# Design review: a minibinder against Mini-ribonuclease 3

Target, Mini-ribonuclease 3 from Bacillota: MRFTDKEAHPNELSPLNLAFIGDCIYEMLVRETLVLDANRPVNDLHKESVKFVSAKAQTLAYDKIKDVLTEQETAVYKRGRNAKVGHNPKSASQGEYHIATGVEALFGYLYLTEQDDRIKELFGIITE

Starting binder, 74 residues: SDDYLKLLAYANYKTYFYFFISDNDVEFDESIDLLSDEFFDFLNDLAEKFKDDEDAYDVVILLMRRYNFLKKVF

The predicted pose of the binder on its target:
């Protein structure tokens, strides 16, 4: 399902633009999960969401799903992972940074191609 | 519209940053544009400062990733 009616051509989008959309989609899935799990103060929901949307958490998510990705899904992930960023972090965690961008590019692609059941399947694997 | 996602992403980015500086008692000059090169240098300084605090460090890296997404579209 899409929230807008504009035709999408995801193979023509840059991998960072895919990751931009995927970051929002992934965070929406996390926030829905947390809100429906417990009615708690917004600041607590924010702190809990970081535990799922951080680069470290998304690296662990990739480890959980990497062996069930199709060839096409793996290619989209690699496009995101290998994308060059405008500003490079100086920290030692650059690998996790790039893996997270790959996961977000994958979720952006699945959203734009309306693969709702696949998003639910992969996110289900990631969360349990 | 497409502008909806940009505004929501920026608002979320700003929210995570202001919660971070509040939670960690970080001083910040609010006149600095959160998408400036100066701000990214500040994020690098924060990553070094908090490198041994895993929770804080993870937020700083998250902010850097979102900076790069937003910088491309703004």

The target site combined a hydrophobic patch around Phe20, the acids Asp23, Glu27 and Glu104, a helix bearing His46 and Val50, and a loop from Val85 to Ser93. The binder met it with three helices, mostly through helix 3. All structures and binding outcomes here were computed, and none was measured experimentally. Every change was made to the binder, and each variant was built on and compared with the running best.

## 1. Phenylalanine 69 to tyrosine

Phe69, in helix 3, lay against target Ala19, Phe20, Asp23 and Glu104. The change was predicted to be advantageous and was kept. Tyrosine retained the ring packing, reached target Leu16 and hydrogen-bonded to Glu104. Its hydroxyl probably suited this border between hydrophobic and acidic surface.

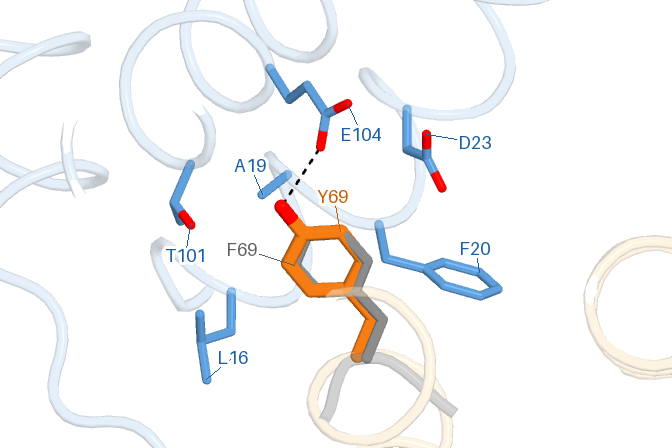
Phenylalanine 69 (gray) to tyrosine (orange), with target residues including Phe20 and Glu104 in blue. Only one of the repeated predictions is pictured each time, with dashes for its possible hydrogen bonds; a bond that most other predictions lack is treated as absent in the text.

## 2. Phenylalanine 19 to alanine, asparagine 44 to glutamate

Phe19, in helix 1, touched target Asn43 and His46, while Asn44, in helix 2, bonded to the backbone of target Lys90. Predicted binding was stronger, and both changes were carried forward. Ala19 made no steady contact, but Glu44 added hydrogen bonds to target Ser91 and packing against Pro89. A firmer hold on the loop may have helped, though neither change was tested alone.

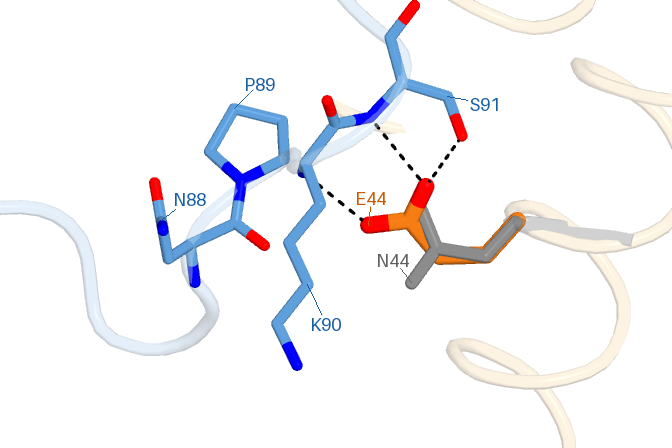
Asparagine 44 to glutamate, beside target Pro89, Lys90 and Ser91.

## 3. Leucine 5 to isoleucine, alanine 11 to leucine, glutamate 44 to asparagine, aspartate 55 to glutamate

Leu5 touched target Phe20 and Cys24, Glu44 held the target loop, and the other two lacked steady contacts. The modelled interaction got weaker. Ile5 lost its packing, and binder positions 44 and 48 lost their bonds to target Ser91. Either loss could explain the result.

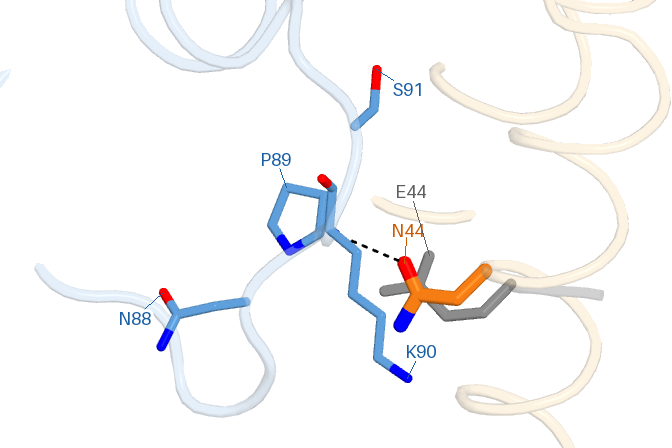
Glutamate 44 to asparagine, beside target Lys90 and Ser91.

## 4. Threonine 15 to serine, aspartate 55 to glutamate, valine 59 to threonine, tyrosine 67 to phenylalanine

Thr15, Val59 and Tyr67 rested on target His46, Val50 and His87 respectively, and binder Asp55 had no steady partner. The modelled interaction got stronger, making this the running best. Ser15 hydrogen-bonded to target His46, Glu55 reached target Lys47, Thr59 only grazed its partner, and Phe67 kept its packing. The new contacts along that target helix may have contributed, but no change was isolated.

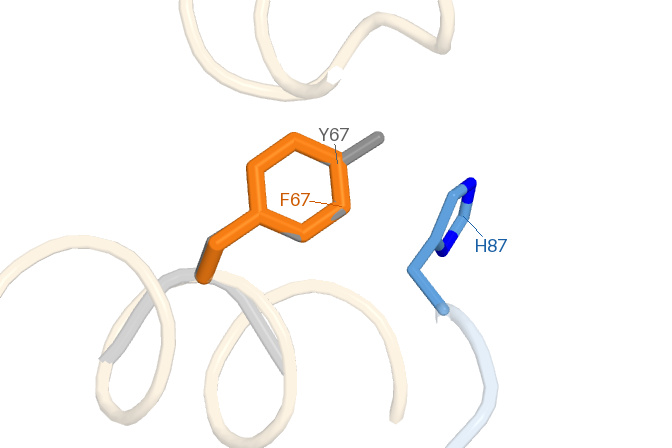
Tyrosine 67 to phenylalanine, beside target His87.

## 5. Lysine 6 to tyrosine, arginine 65 to leucine, asparagine 68 to tyrosine, tyrosine 69 to valine

Lys6 grazed target Phe20, Arg65 and Tyr69 both engaged target Glu104, and Asn68 bonded to target His87 and Tyr97. Predicted binding was far weaker. The binder could not be placed reliably, plausibly because several polar anchors on helix 3 disappeared together.

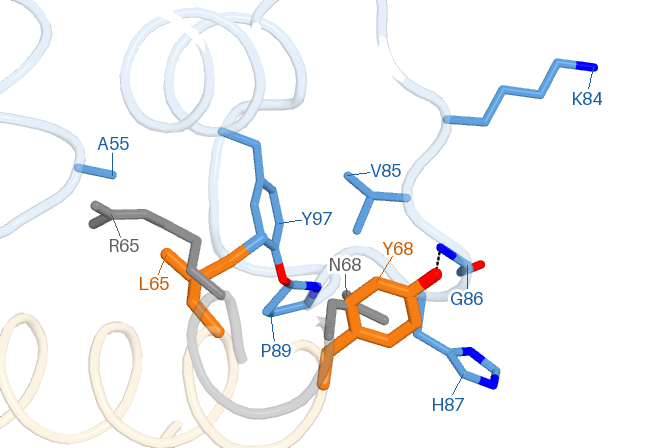
Arginine 65 to leucine and asparagine 68 to tyrosine, with target Ala55, His87 and Tyr97.

## 6. Alanine 9 to glutamate

Ala9, in helix 1, sat against target Phe20. The change was predicted to be damaging. Glutamate added contact with target Cys24 but came close to target Asp23, and charge repulsion probably outweighed the extra packing.

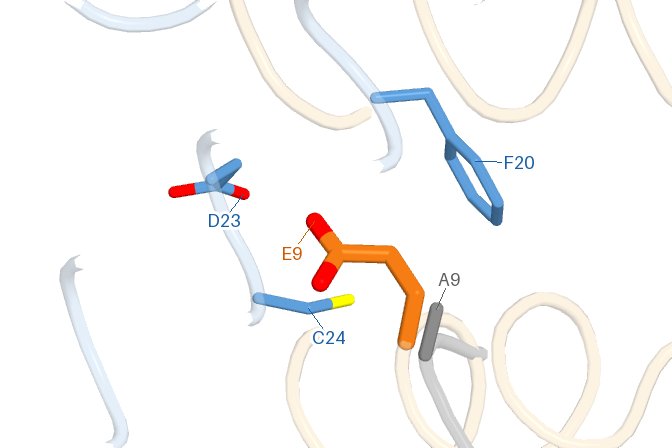
Alanine 9 to glutamate, near target Phe20, Asp23 and Cys24.

## 7. Lysine 72 to alanine

Lys72, near the end of helix 3, only brushed target Ser14 and Asn17. Alanine was predicted to be tolerated, but was not kept. It settled against target Leu16, perhaps offsetting contacts lost by binder Leu70 and Lys71.

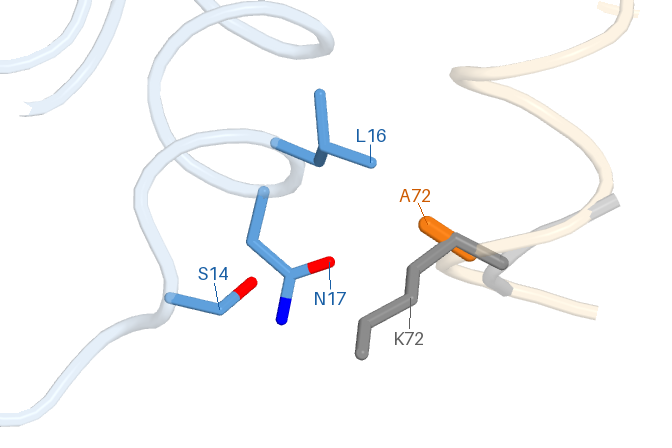
Lysine 72 to alanine, near target Ser14, Leu16 and Asn17.

## 8. Alanine 47 to isoleucine

Ala47, in helix 2, made glancing contact with target Ser91. The modelled interaction got much weaker. Isoleucine packed against that serine, yet binder Asn12 lost its hydrogen bonds to target Glu27 and Arg31. The added bulk may have shifted the whole binder.

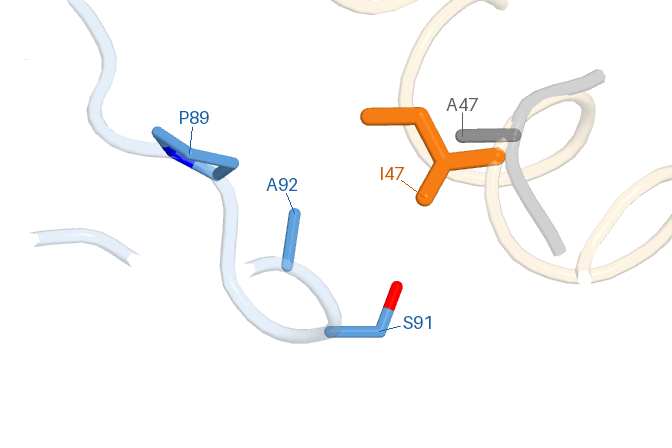
Alanine 47 to isoleucine, beside target Pro89, Ser91 and Ala92.

## 9. Alanine 9 to leucine, tyrosine 16 to arginine, glutamate 55 to lysine, aspartate 58 to threonine

Tyr16 bonded to target Glu27 and lay on His46 and Val50. Binder Ala9, Glu55 and Asp58 touched target Phe20, Lys47 and Ser54 respectively. The set was predicted to be severely damaging. Arg16 paired with target Glu27 but approached target Arg31, and binder Asn12 lost its bonds to both. Repulsion there may have mattered, as may the faded contacts at positions 55 and 58.

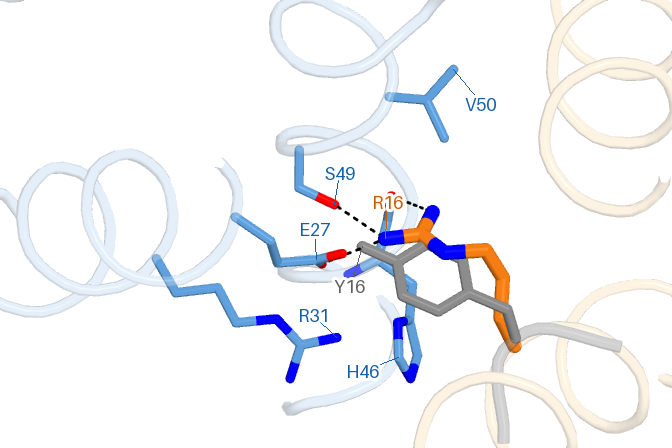
Tyrosine 16 to arginine, among target Glu27, Arg31 and His46.

## 10. Arginine 65 to tyrosine, asparagine 68 to aspartate

Arg65 formed a salt bridge with target Glu104, and Asn68 bonded to target Tyr97 and the His87 backbone. Predicted binding became much weaker. No dependable bound arrangement emerged. Removing a positive charge and adding a negative one probably suited this acidic site poorly.

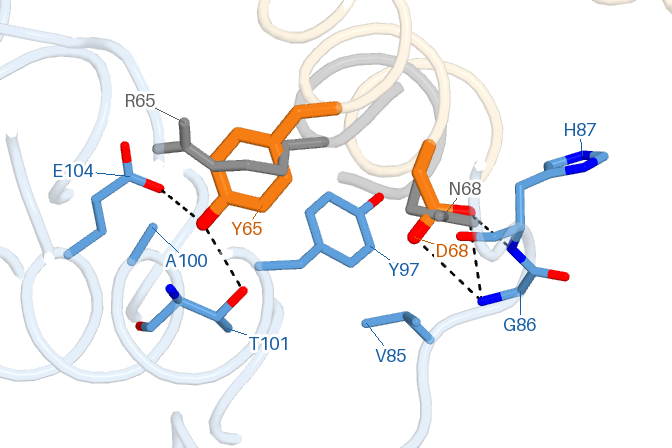
Arginine 65 to tyrosine and asparagine 68 to aspartate, with target His87, Tyr97 and Glu104.

## 11. Asparagine 12 to glutamine, asparagine 68 to aspartate

Asn12 bridged target Glu27 and Arg31, while Asn68 linked target His87 and Tyr97. Together, the changes were predicted to be highly damaging. Gln12 lost its hydrogen bonds, and Asp68 bonded to target Gly86 and His87 but released Tyr97. Both bridges may depend on asparagine's particular length and amide group.

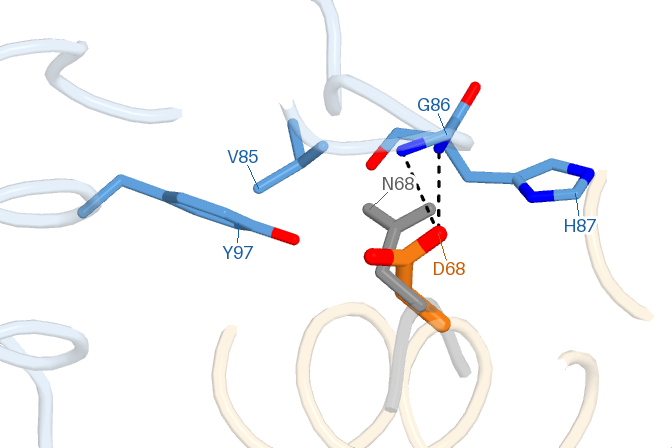
Asparagine 68 to aspartate, beside target Gly86, His87 and Tyr97.

## 12. Threonine 59 to leucine

Thr59, in helix 3, scarcely reached target Val50. Predicted binding was essentially unchanged, and the running best stood. Leucine packed against the valine, suggesting that this contact added little.

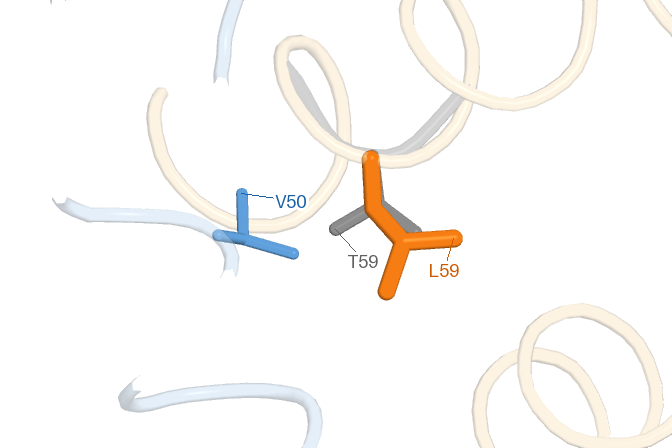
Threonine 59 to leucine, beside target Val50.

## 13. Leucine 5 to isoleucine, isoleucine 61 to valine, phenylalanine 67 to tyrosine, lysine 72 to glycine

Leu5 touched target Phe20 and Cys24, Ile61 target Ala92, and Phe67 target His87, while Lys72 made only marginal contact. The modelled interaction weakened. Val61 and Tyr67 kept their partners, but Ile5 and Gly72 had no steady ones. Lost packing, or glycine's tendency to loosen helices, could be responsible.

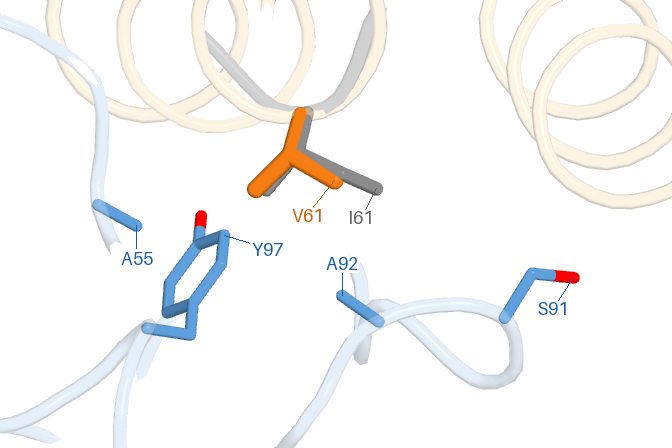
Isoleucine 61 to valine, near target Ala92 and Tyr97.

## 14. Arginine 65 to methionine, arginine 66 to lysine

Arg65 paired with target Glu104, and Arg66 with target Asp23 and Glu27. This variant's predicted binding was weaker. Lys66 preserved the salt bridges. Met65 kept the packing but lost the polar bonds to target Val53, Gln58 and Glu104, which seems the likelier cause.

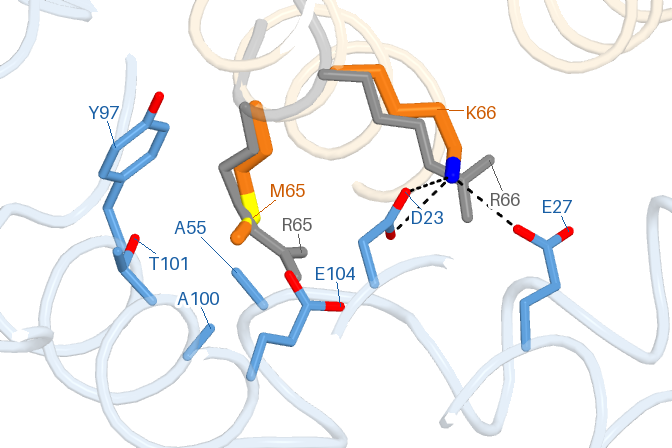
Arginine 65 to methionine and arginine 66 to lysine, with target Asp23, Glu27 and Glu104.

## 15. Aspartate 23 to tyrosine, aspartate 37 to leucine, glutamate 55 to aspartate, lysine 71 to leucine

Binder Asp23 and Glu55 touched target Lys47, while binder Asp37 and Lys71 engaged target His87. The combination was predicted to be damaging. Tyr23 gained a hydrogen bond to the lysine, but Asp55 withdrew from it, and both leucines hardly reached the histidine. A looser hold on the loop may have outweighed the gain.

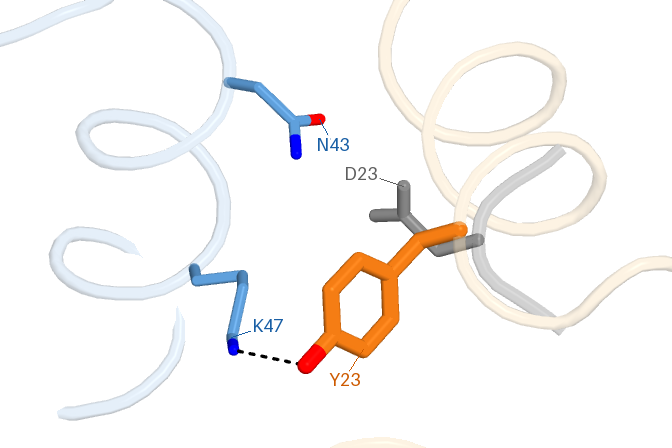
Aspartate 23 to tyrosine, beside target Asn43 and Lys47.

## 16. Tyrosine 16 to arginine, tyrosine 69 to lysine

Tyr16 bonded to target Glu27, and Tyr69 spanned target Phe20 and Glu104. The modelled interaction got far weaker. Both replacements formed salt bridges, but Arg16 again approached target Arg31, and binder Asn12 again lost its bonds. The new charge pairs apparently could not compensate for that disruption and the missing rings.

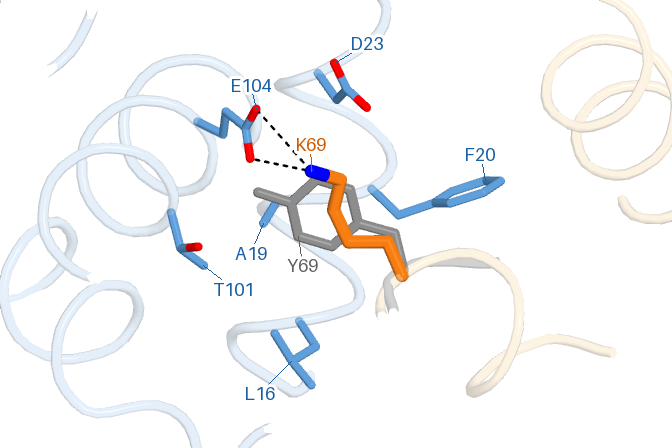
Tyrosine 69 to lysine, among target Phe20, Asp23 and Glu104.

## 17. Arginine 65 to isoleucine

Arg65 bonded to target Gln58, Glu104 and the Val53 backbone while lying against Ala55, Tyr97 and Ala100. This change alone was predicted to be severely damaging. Isoleucine retained only target Tyr97, suggesting that a short, branched side chain supplied neither the necessary reach nor the charge.

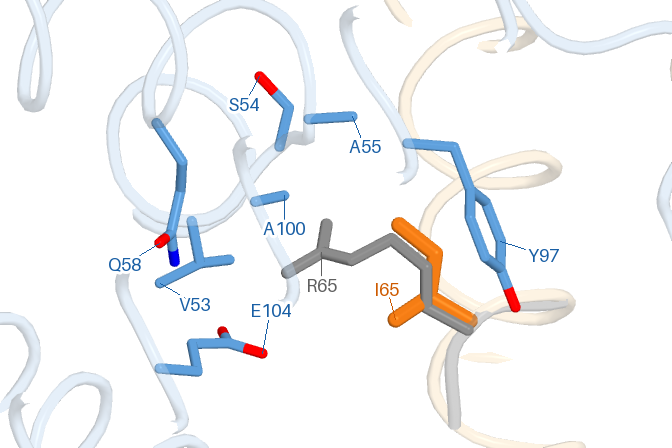
Arginine 65 to isoleucine, among target Val53, Gln58, Tyr97 and Glu104.

## 18. Isoleucine 61 to arginine, arginine 65 to lysine, asparagine 68 to tyrosine, tyrosine 69 to phenylalanine

Ile61 touched target Ala92, Arg65 and Tyr69 shared target Glu104, and Asn68 held target His87 and Tyr97. Predicted binding was much weaker. The binder's placement was too uncertain to assign contacts, though added bulk and lost hydrogen bonds are plausible causes.

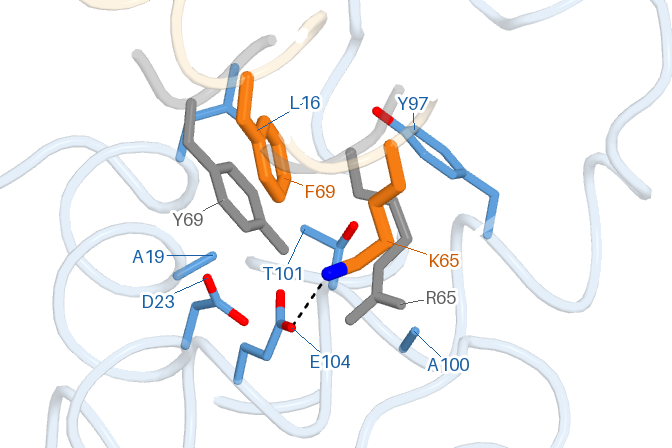
Arginine 65 to lysine and tyrosine 69 to phenylalanine, with target Asp23, Tyr97 and Glu104.

## 19. Glutamate 44 to glutamine, methionine 64 to glutamine

Glu44 bonded to target Lys90 and Ser91, and Met64 rested on target Pro89. The pair was predicted to be damaging. Gln44 traded its bonds to target Ser91 for one to the Asn88 backbone, while Gln64 still touched the proline. Losing the serine, as in variant 3, or offering the proline a more polar neighbour may explain the decline.

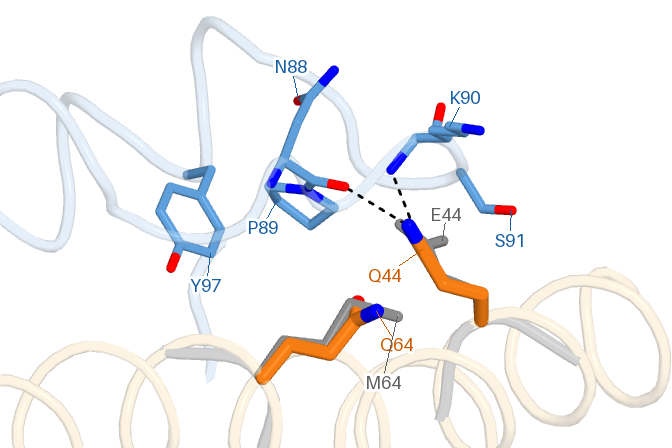
Glutamate 44 and methionine 64 each to glutamine, beside target Asn88, Pro89 and Ser91.

## The final design

Variant 4 was the overall best, with predicted binding far stronger than at the start and a confidently modelled interface. It carried Ser15, Ala19, Glu44, Glu55, Thr59, Phe67 and Tyr69.

Final sequence: SDDYLKLLAYANYKSYFYAFISDNDVEFDESIDLLSDEFFDFLEDLAEKFKDDEEAYDTVILLMRRFNYLKKVF

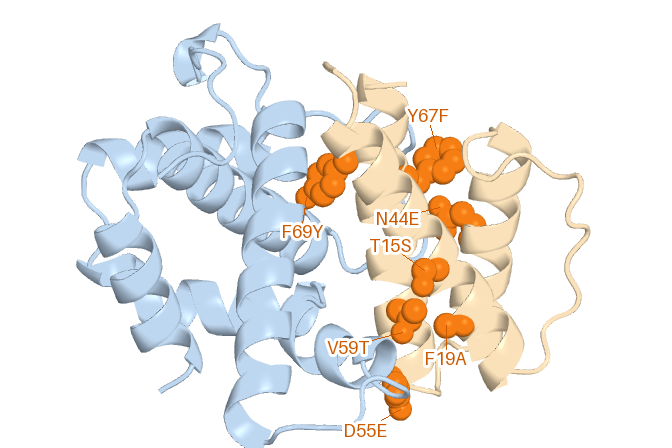
The final complex, with the target pale blue, the binder pale orange and side chains that differ from the start as orange spheres.

## What this target wants from a binder

On helix 3, the predictions favored side chains that combined packing with polar bonds. Single changes gave the clearest support to Arg65 and Tyr69, both engaging target Glu104. Asn68 and a positive residue at 66 also appeared well suited, although neither position was changed alone.

Elsewhere, the favored design held target Ser91 with Glu44, bridged target Glu27 and Arg31 with Asn12, and covered target Phe20 with nonpolar Leu5 and Ala9. Every variant seen to lose the Asn12 bridge had much weaker predicted binding. Binder positions 59 and 72 each tolerated a substitution.

The predictions argued against an acid at binder position 9, branched bulk at 47 and replacing Arg65. Less directly, they disfavored arginine at 16, near target Arg31, and weakening the contacts around target His87.